# Designing a Nanobody Against a RelE/ParE Family Toxin

The target is a type II toxin-antitoxin system RelE/ParE family toxin from Prevotellaceae; the sequence shown may be one domain of it. Residues are numbered sequentially along each chain.

Target: MELRWLPFASEQLRADMQYVVDNFGEITAKKSLRRILDKVNELRKNPDIGIWDKKFSSDGIKVRHLNIGPNMVFYLIDRYEVVVIAVMHCKQSSYVINRAIRYALKNFFES

Starting nanobody: DVQLQASGGGSVQAGGSLRLSCVASQNLDDFSILGWYRQVPGSQRERVALIYQTYIDYAGSVEGRFTISRDNAKNSIYLQMNNLKPEDSAVYYCRARDRHVYWGQGTQVTVSS

Co-folded model of the target and the binder:
Amino acid sequence: MELRWLPFASEQLRADMQYVVDNFGEITAKKSLRRILDKVNELRKNPDIGIWDKKFSSDGIKVRHLNIGPNMVFYLIDRYEVVVIAVMHCKQSSYVINRAIRYALKNFFES
Amino acid sequence: DVQLQASGGGSVQAGGSLRLSCVASQNLDDFSILGWYRQVPGSQRERVALIYQTYIDYAGSVEGRFTISRDNAKNSIYLQMNNLKPEDSAVYYCRARDRHVYWGQGTQVTVSS
Repeated sequence: MELRWLPFASEQLRADMQYVVDNFGEITAKKSLRRILDKVNELRKNPDIGIWDKKFSSDGIKVRHLNIGPNMVFYLIDRYEVVVIAVMHCKQSSYVINRAIRYALKNFFES
Repeated sequence: DVQLQASGGGSVQAGGSLRLSCVASQNLDDFSILGWYRQVPGSQRERVALIYQTYIDYAGSVEGRFTISRDNAKNSIYLQMNNLKPEDSAVYYCRARDRHVYWGQGTQVTVSS
């Protein structure tokens, strides 16, 4: 399957990696980024490996996520592609995560 | 090449109804996202309604008044517009997406007070 990142998800990842740079240095950030990108790339062959998020799913929309260290990477499987819709931190509240996922789905529908 | 043909626009008085149709040149199941957008002169196109699989979403300004639907046998998507208001006046475009975005030519809706 093809892999696509929504701009919102890419910006969230950039912001998370900038936080790691600022607090733990560039070497740690590069290792973290590589780990995230490698794990997400596995979705191209194995799109079903993520946890189904029934809480953030609705009629006809199935949201899944990967846990990669403290990061949650949210995605959906569309006909031709895996679409990464959001990157969240595991300590963020359900309220913040739900708002972000709703915004990300709107971006997907309008993409 | 994908083609979308929108029709059903016209002039109505406020409170009236119109039904827009959009015929695709291929099976609707070939697309992931189907929808209707509208545009007034000087503004960007705005989403009115969309279908993704069984999920349907409406812009807040039309929710409860407009209904999007599809008929796969006719390769058609529809927009039933009820209780029309002058602010609904626009050119309405159907849109379909697979890997690419396809637009219909548009159909004018004019709602007079």

Every structure here, and every gain, loss or neutral result, was computed rather than measured in a laboratory.

## CDR1 and CDR2 beside the target's strands

The first mutant combined D30I in CDR1 with Y52G and T54A in CDR2. It ranked far lower in silico than its parent, the starting nanobody, and no trustworthy placement on the target emerged. In the parent, Y52 packed against the target's I61, F108 and F109 and hydrogen-bonded to D78, while T54's side chain bonded to the backbone of G60. Glycine and alanine cannot replace those side-chain contacts, a likely reason for the drop, though the three mutations cannot be separated. The parent stayed the same.

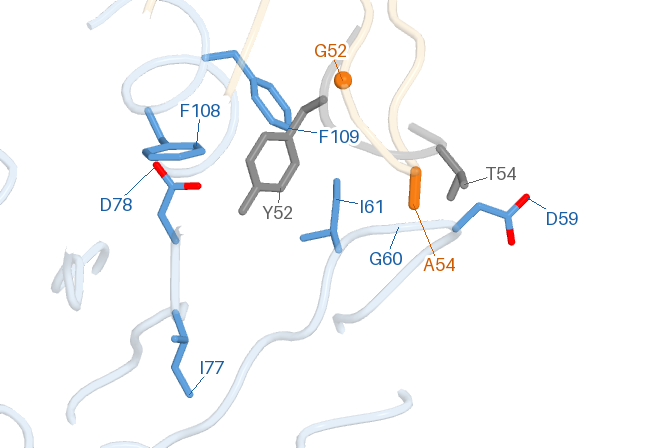
Y52G and T54A laid onto the parent's pose, with old side chains in gray, new ones in orange and the target's D59, G60, I61, I77, D78, F108 and F109 in blue. Only one of the repeated predictions is pictured each time, with dashes for its possible hydrogen bonds; the text follows the consensus of the predictions, so the two can differ.

The next mutant changed three neighbors in CDR1: D29T, D30W and S32N. It was predicted to bind about as well as the parent, so it was not carried forward. T29 kept only a faint contact with the target's R79, where D29 had made a backbone hydrogen bond. W30 kept its backbone bond to R79 but lost the one to Y80. N32 still hydrogen-bonded to D78, as S32 had, and added packing against R79. Elsewhere, the binder's Y55 lost its backbone bond with D59. These small gains and losses may have offset one another.

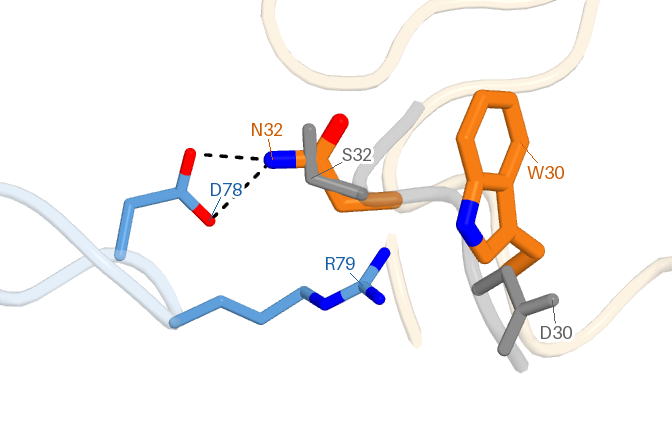
D30W and S32N beside the target's D78 and R79.

I33V, also in CDR1, was then tried alone. It performed on a par with the parent in silico, and the parent was kept. I33 had packed against F108 and F109 on the target's C-terminal helix; V33 made only light contact with F109. Valine is smaller but still nonpolar, which may be why the predicted cost was negligible.

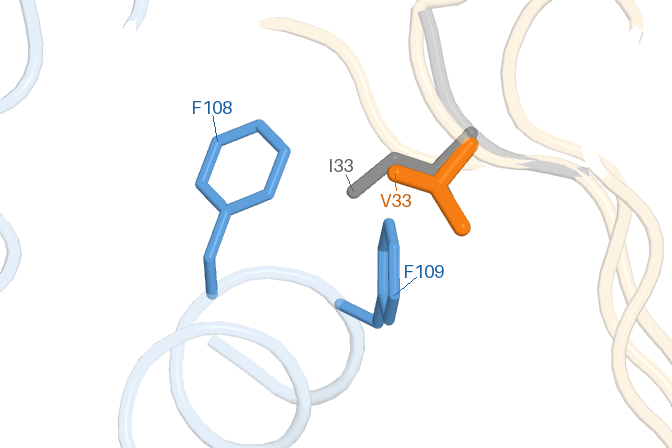
I33V beside the target's F108 and F109.

## Aromatic side chains in CDR2

The following mutant joined D29E in CDR1, Y55R in CDR2 and R97P in CDR3. It underperformed the parent by a wide margin in silico, without a reliable pose, and was dropped. Y55 had packed against the target's I61 and F109 and shared a backbone bond with D59. R97 had bonded through its side chain to the backbone of S111, despite lying near the like-charged R4. Placing a charged arginine against the nonpolar I61 and F109 probably hurt, but the other two mutations may have contributed.

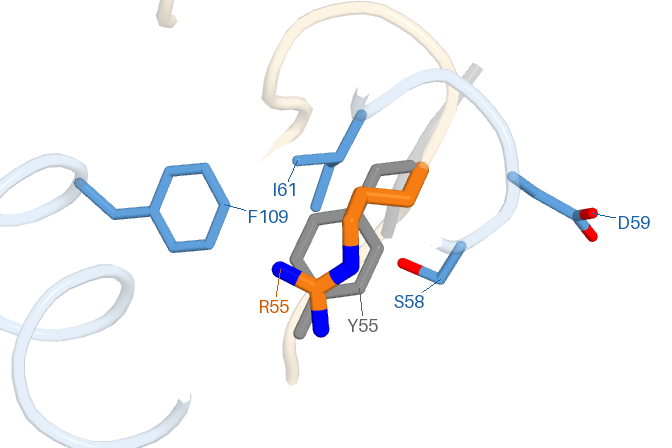
Y55R laid onto the parent's pose, beside the target's S58, D59, I61 and F109.

Y52I came next, on its own. It was predicted to impair binding severely, and the parent remained in place. Y52 had combined packing on I61, F108 and F109 with a hydrogen bond to D78. Isoleucine is nonpolar, but it has neither an aromatic ring nor a side-chain hydrogen-bonding group, so it could not reproduce that pairing. No dependable pose was found from which to read its new contacts.

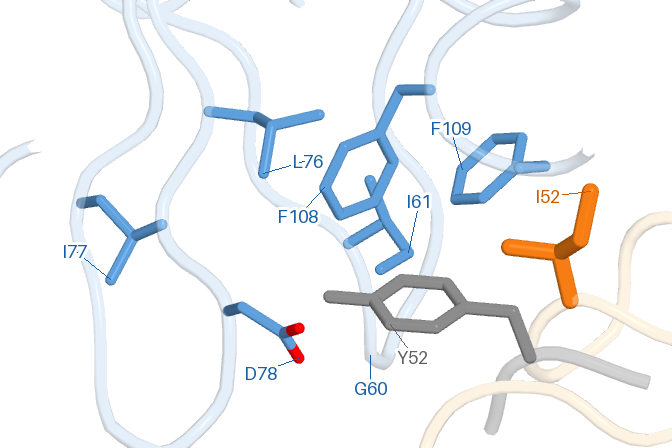
Y52I beside the target's G60, I61, L76, I77, D78, F108 and F109.

Another triple mutant carried D29Q, L50R and Y55L. It ranked far below the parent in silico, again with no credible pose, and was set aside. In the parent, L50 packed against the target's F109, and Y55 covered both F109 and I61. L50R brings a positive charge to a nonpolar contact, a plausible source of trouble. Y55L stays nonpolar but gives up the ring, and the result does not show how much each mutation mattered.

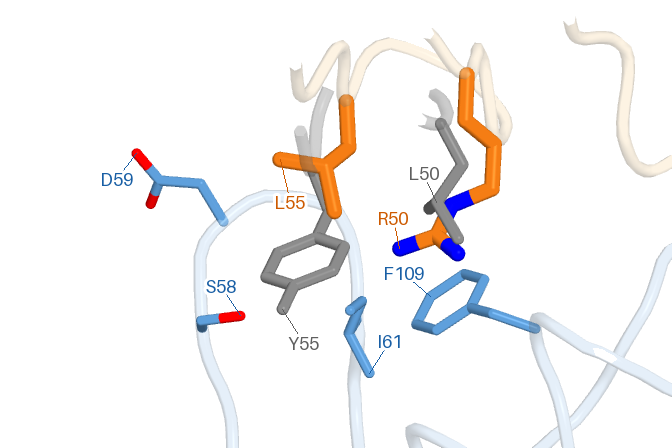
Y55L and L50R beside the target's S58, D59, I61 and F109.

## Position 53 and its neighbor

Q53N was a single mutation in CDR2. It outperformed the parent in silico and became the new parent. Q53 had only packed against the target's G60; N53 kept that packing and added a side-chain hydrogen bond to G60's backbone. The change was not free: T54 lost its own bond to G60, and R99 in CDR3 no longer packed against Y80. Asparagine carries the same amide group as glutamine on a shorter side chain, which may suit this spot better.

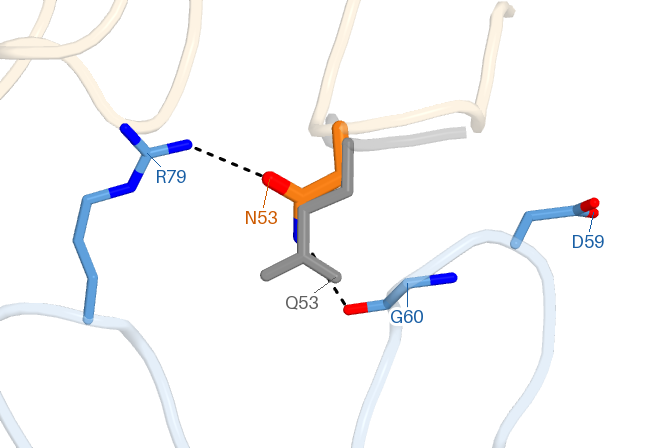
Q53N beside the target's D59, G60 and R79.

On this N53 parent, Y52N was tried alone. It was predicted to bind far worse than the parent, which was retained. Y52 now packed against the target's D78 as well as I61, F108 and F109, and still hydrogen-bonded to D78. Asparagine is polar but smaller and not aromatic, so the loss of the ring's broad nonpolar contact probably mattered. The computed pose was too uncertain to show what N52 touched.

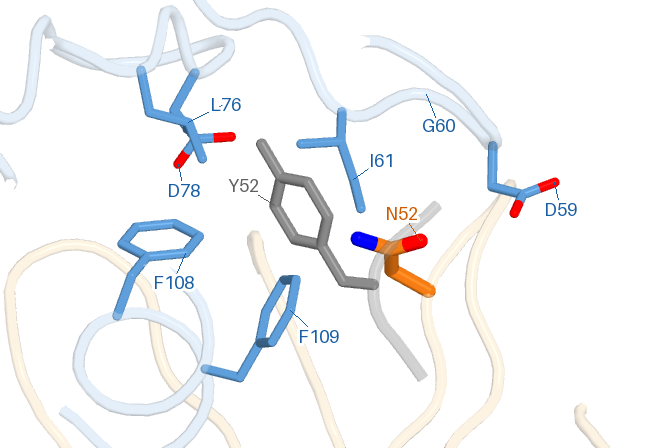
Y52N laid onto the parent's pose, beside the target's D59, G60, I61, L76, D78, F108 and F109.

## The tip of CDR3 and the center of CDR2

D98M, a single mutation in CDR3, followed. It was predicted to improve binding over the parent, and M98 was carried forward alongside N53. D98 had no lasting contact with the target, while M98 grazed Y80 and E81. Such slight contacts do not fully explain the gain. Removing a negative charge near the target's acidic E81 may have helped.

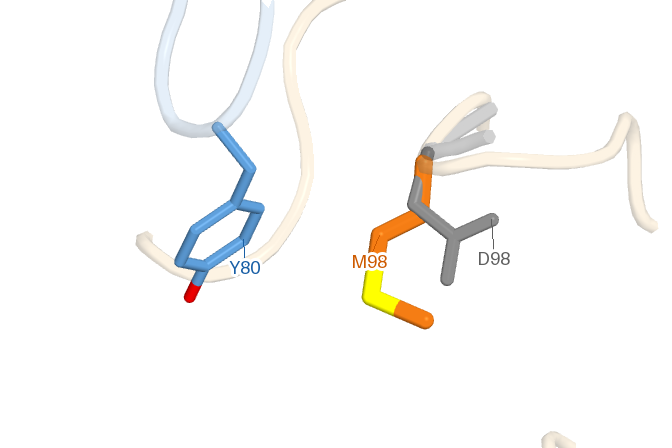
D98M beside the target's Y80.

Y52W was next, again alone. It ranked level with the parent in silico, so Y52 stayed. W52 kept the packing on I61, D78, F108 and F109 and the hydrogen bond to D78. Meanwhile, the binder's N53 lost its bond to G60's backbone. Tryptophan is also aromatic and can hydrogen-bond, which fits its acceptance where isoleucine and asparagine were predicted to fail.

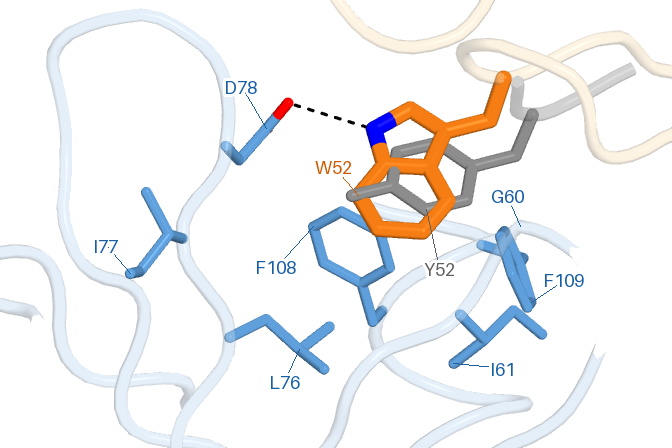
Y52W beside the target's G60, I61, L76, I77, D78, F108 and F109.

## CDR1 and CDR2 around D78

One mutant then combined S32R and I33M in CDR1 with Y52F in CDR2. It fell far behind the parent in silico, lacked a convincing pose and was not kept. S32 and Y52 had both hydrogen-bonded to the target's D78, while I33 packed against F108 and F109. Phenylalanine keeps the ring but has no hydroxyl, so it cannot make the side-chain bond to D78. That may have contributed, but S32R and I33M changed at the same time.

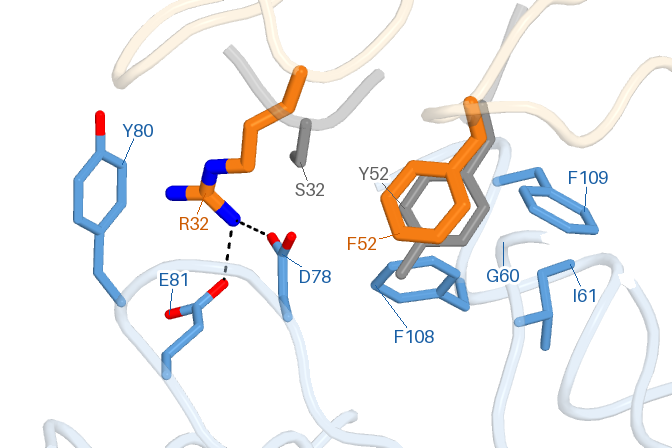
Y52F and S32R beside the target's G60, I61, D78, Y80, E81, F108 and F109.

The next combination was I33V, Y52H and N53R. It was predicted to impair binding greatly, with no dependable pose, and the parent was unchanged. N53 had bonded through its side chain to both the backbone of G60 and the target's R79, besides packing on G60. An arginine there would put two positive charges near each other, a possible cause. I33V had been neutral alone in an earlier background, which casts more suspicion on positions 52 and 53 without separating them.

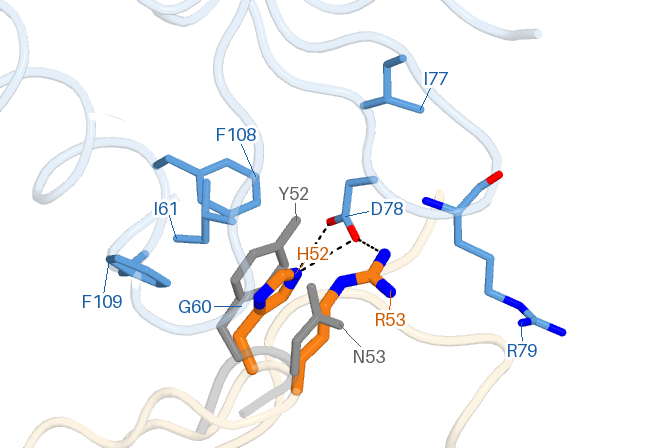
Y52H and N53R beside the target's G60, I61, I77, D78, R79, F108 and F109.

S32P was then tested by itself in CDR1. It ranked far lower than the parent in silico, and S32 was retained. S32 had hydrogen-bonded to D78. Proline has no side-chain group that can make such a bond, a likely part of the loss. Without a trustworthy pose, any wider effect on the loop remains unknown.

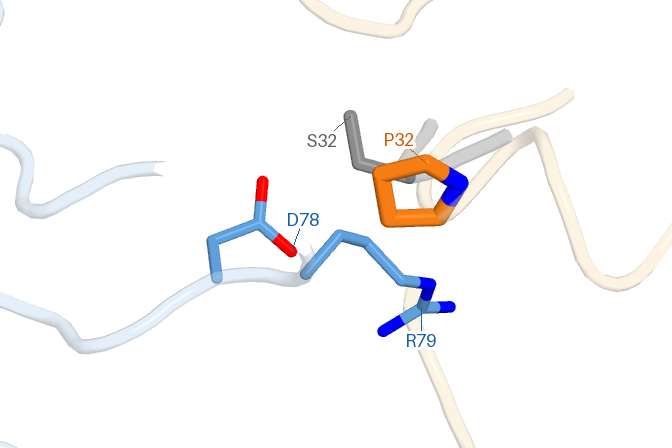
S32P laid onto the parent's pose, beside the target's D78 and R79.

Y52I returned, this time on the parent carrying N53 and M98. It again underperformed severely in silico, and Y52 stayed. The parent's tyrosine packed on I61, D78, F108 and F109 and bonded to D78; isoleucine offers neither the ring nor the polar group. The two new background mutations did not rescue it, and once more no firm pose emerged.

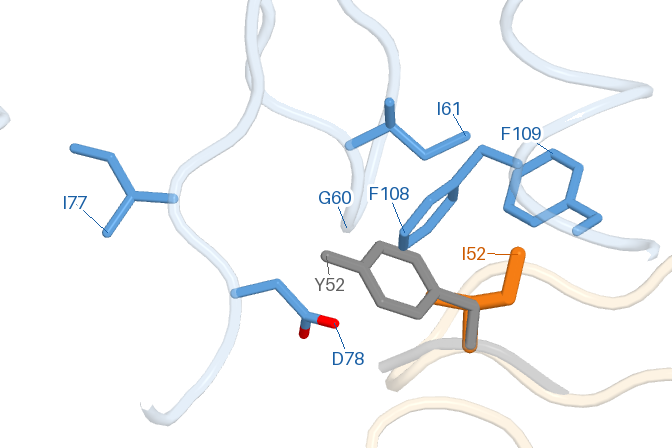
Y52I laid onto the parent's pose, beside the target's G60, I61, I77, D78, F108 and F109.

## Across the three binding loops

The following mutant brought together D30N and I33V in CDR1 and I56K in CDR2. It ranked higher than the parent in silico, and all three mutations were carried forward. The contacts do not explain why. D30 had only brushed the target's Y80, and N30 had no steady contact; neither I56 nor K56 touched the target consistently. V33 kept the packing on F108 and F109, while R97 lost its bond to S111's backbone. The gain belongs to the combination, not to any one mutation.

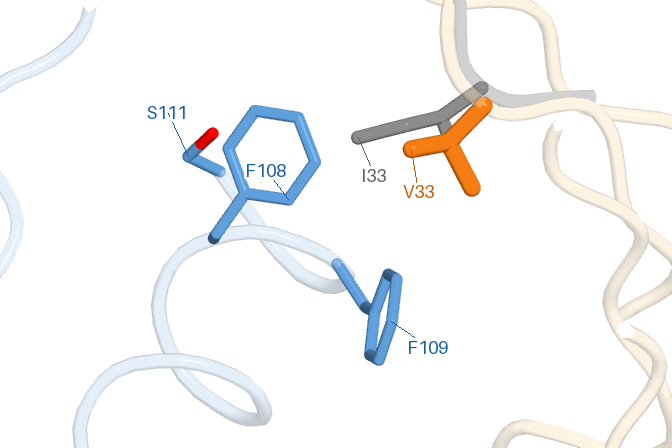
I33V beside the target's F108, F109 and S111.

V33N, L50G and Y52W were then introduced together. This mutant was predicted to bind far worse than the parent and was rejected, although its pose could be read. N33 swapped packing for side-chain bonds to the backbones of F108 and F109. G50 lost contact with F109, while W52 kept tyrosine's contacts and added G60. R47 traded its salt bridge with E110 for packing, and R97 regained its bond to S111's backbone. The loss of nonpolar contact at 33 and 50 may outweigh the gains, though the mutations were not tested separately.

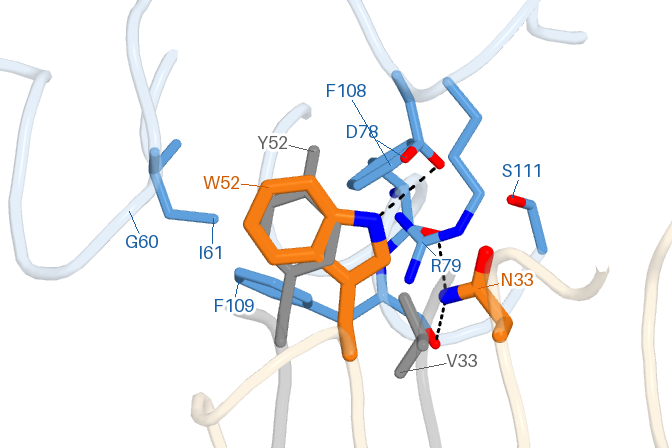
Y52W and V33N beside the target's G60, I61, D78, R79, F108, F109 and S111.

The next mutant carried L50F, Y52H and R97K. It trailed the parent by a large margin in silico and was discarded. F50 still packed on F109, and K97 on S111. H52 bonded to G60's backbone but lost both its packing on I61 and its hydrogen bond to D78. Elsewhere, V33 lost F108, R95 lost its bond to E110's backbone, and R47 came near the like-charged K106. Histidine's smaller nonpolar surface may have contributed, but the cause remains shared among three mutations.

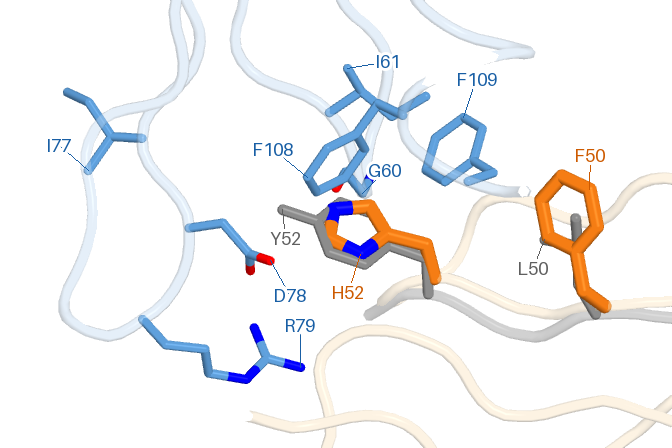
Y52H and L50F beside the target's G60, I61, I77, D78, R79, F108 and F109.

N53L, T54Y and R97L formed another triple mutant. It was predicted to impair binding strongly, gave no reliable pose and left the parent in place. N53 and T54 had both bonded through their side chains to G60's backbone, and N53 also to R79. Leucine cannot make N53's side-chain hydrogen bonds, a plausible part of the loss. The effects of the bulkier Y54 and the uncharged L97 cannot be isolated.

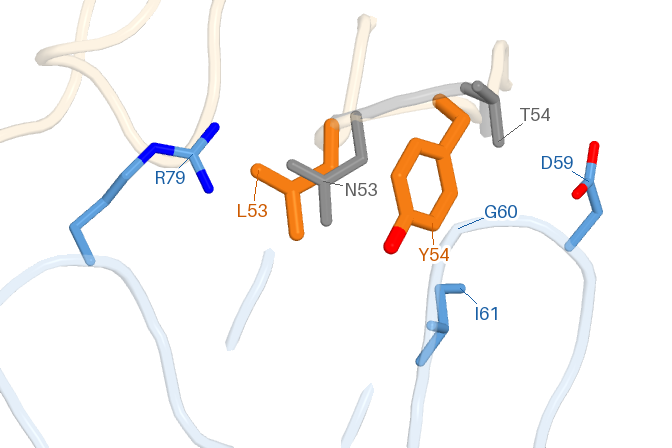
N53L and T54Y laid onto the parent's pose, beside the target's D59, G60, I61 and R79.

The best design overall was therefore the parent carrying D30N, I33V, Q53N, I56K and D98M. It ranked far higher in silico than the starting nanobody.

Best design: DVQLQASGGGSVQAGGSLRLSCVASQNLDNFSVLGWYRQVPGSQRERVALIYNTYKDYAGSVEGRFTISRDNAKNSIYLQMNNLKPEDSAVYYCRARMRHVYWGQGTQVTVSS

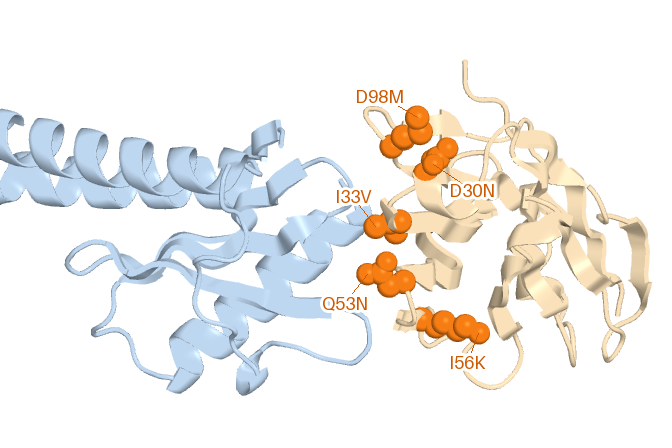
The whole complex, with the target in pale blue, the binder in pale orange and the changed side chains N30, V33, N53, K56 and M98 as orange spheres.

## What this target wants from a binder

The predictions favor an aromatic side chain at position 52 that can also hydrogen-bond. Tyrosine and tryptophan ranked alike, while isoleucine and asparagine each failed alone. Phenylalanine and histidine appeared only in losing combinations, so their individual effects remain open. This residue covers the target's I61, F108 and F109 while reaching D78.

Around it, the predictions favor small or medium nonpolar side chains at 33 and 50, facing the C-terminal helix, and an aromatic at 55 against I61 and F109. Isoleucine and valine both served at 33. Polar or charged replacements at these positions are best avoided, though they were tested only in combinations.

Near G60, asparagine at 53 was favored over glutamine, and threonine at 54 adds a side-chain bond in the best design. At 32, serine's bond to D78 seems worth keeping: asparagine preserved it in a neutral combination, while proline alone was strongly unfavorable.

In CDR3, methionine at 98 was favored over aspartate. The best design also pairs the binder's R47 with E110 and R99 with E2, two salt bridges worth preserving, although neither arginine was mutated. R97 is less clear: it packs on S111 but lies near the like-charged R4, and its replacements failed only alongside other mutations. The benefit of N30 and K56 likewise remains tied to the combination that introduced them.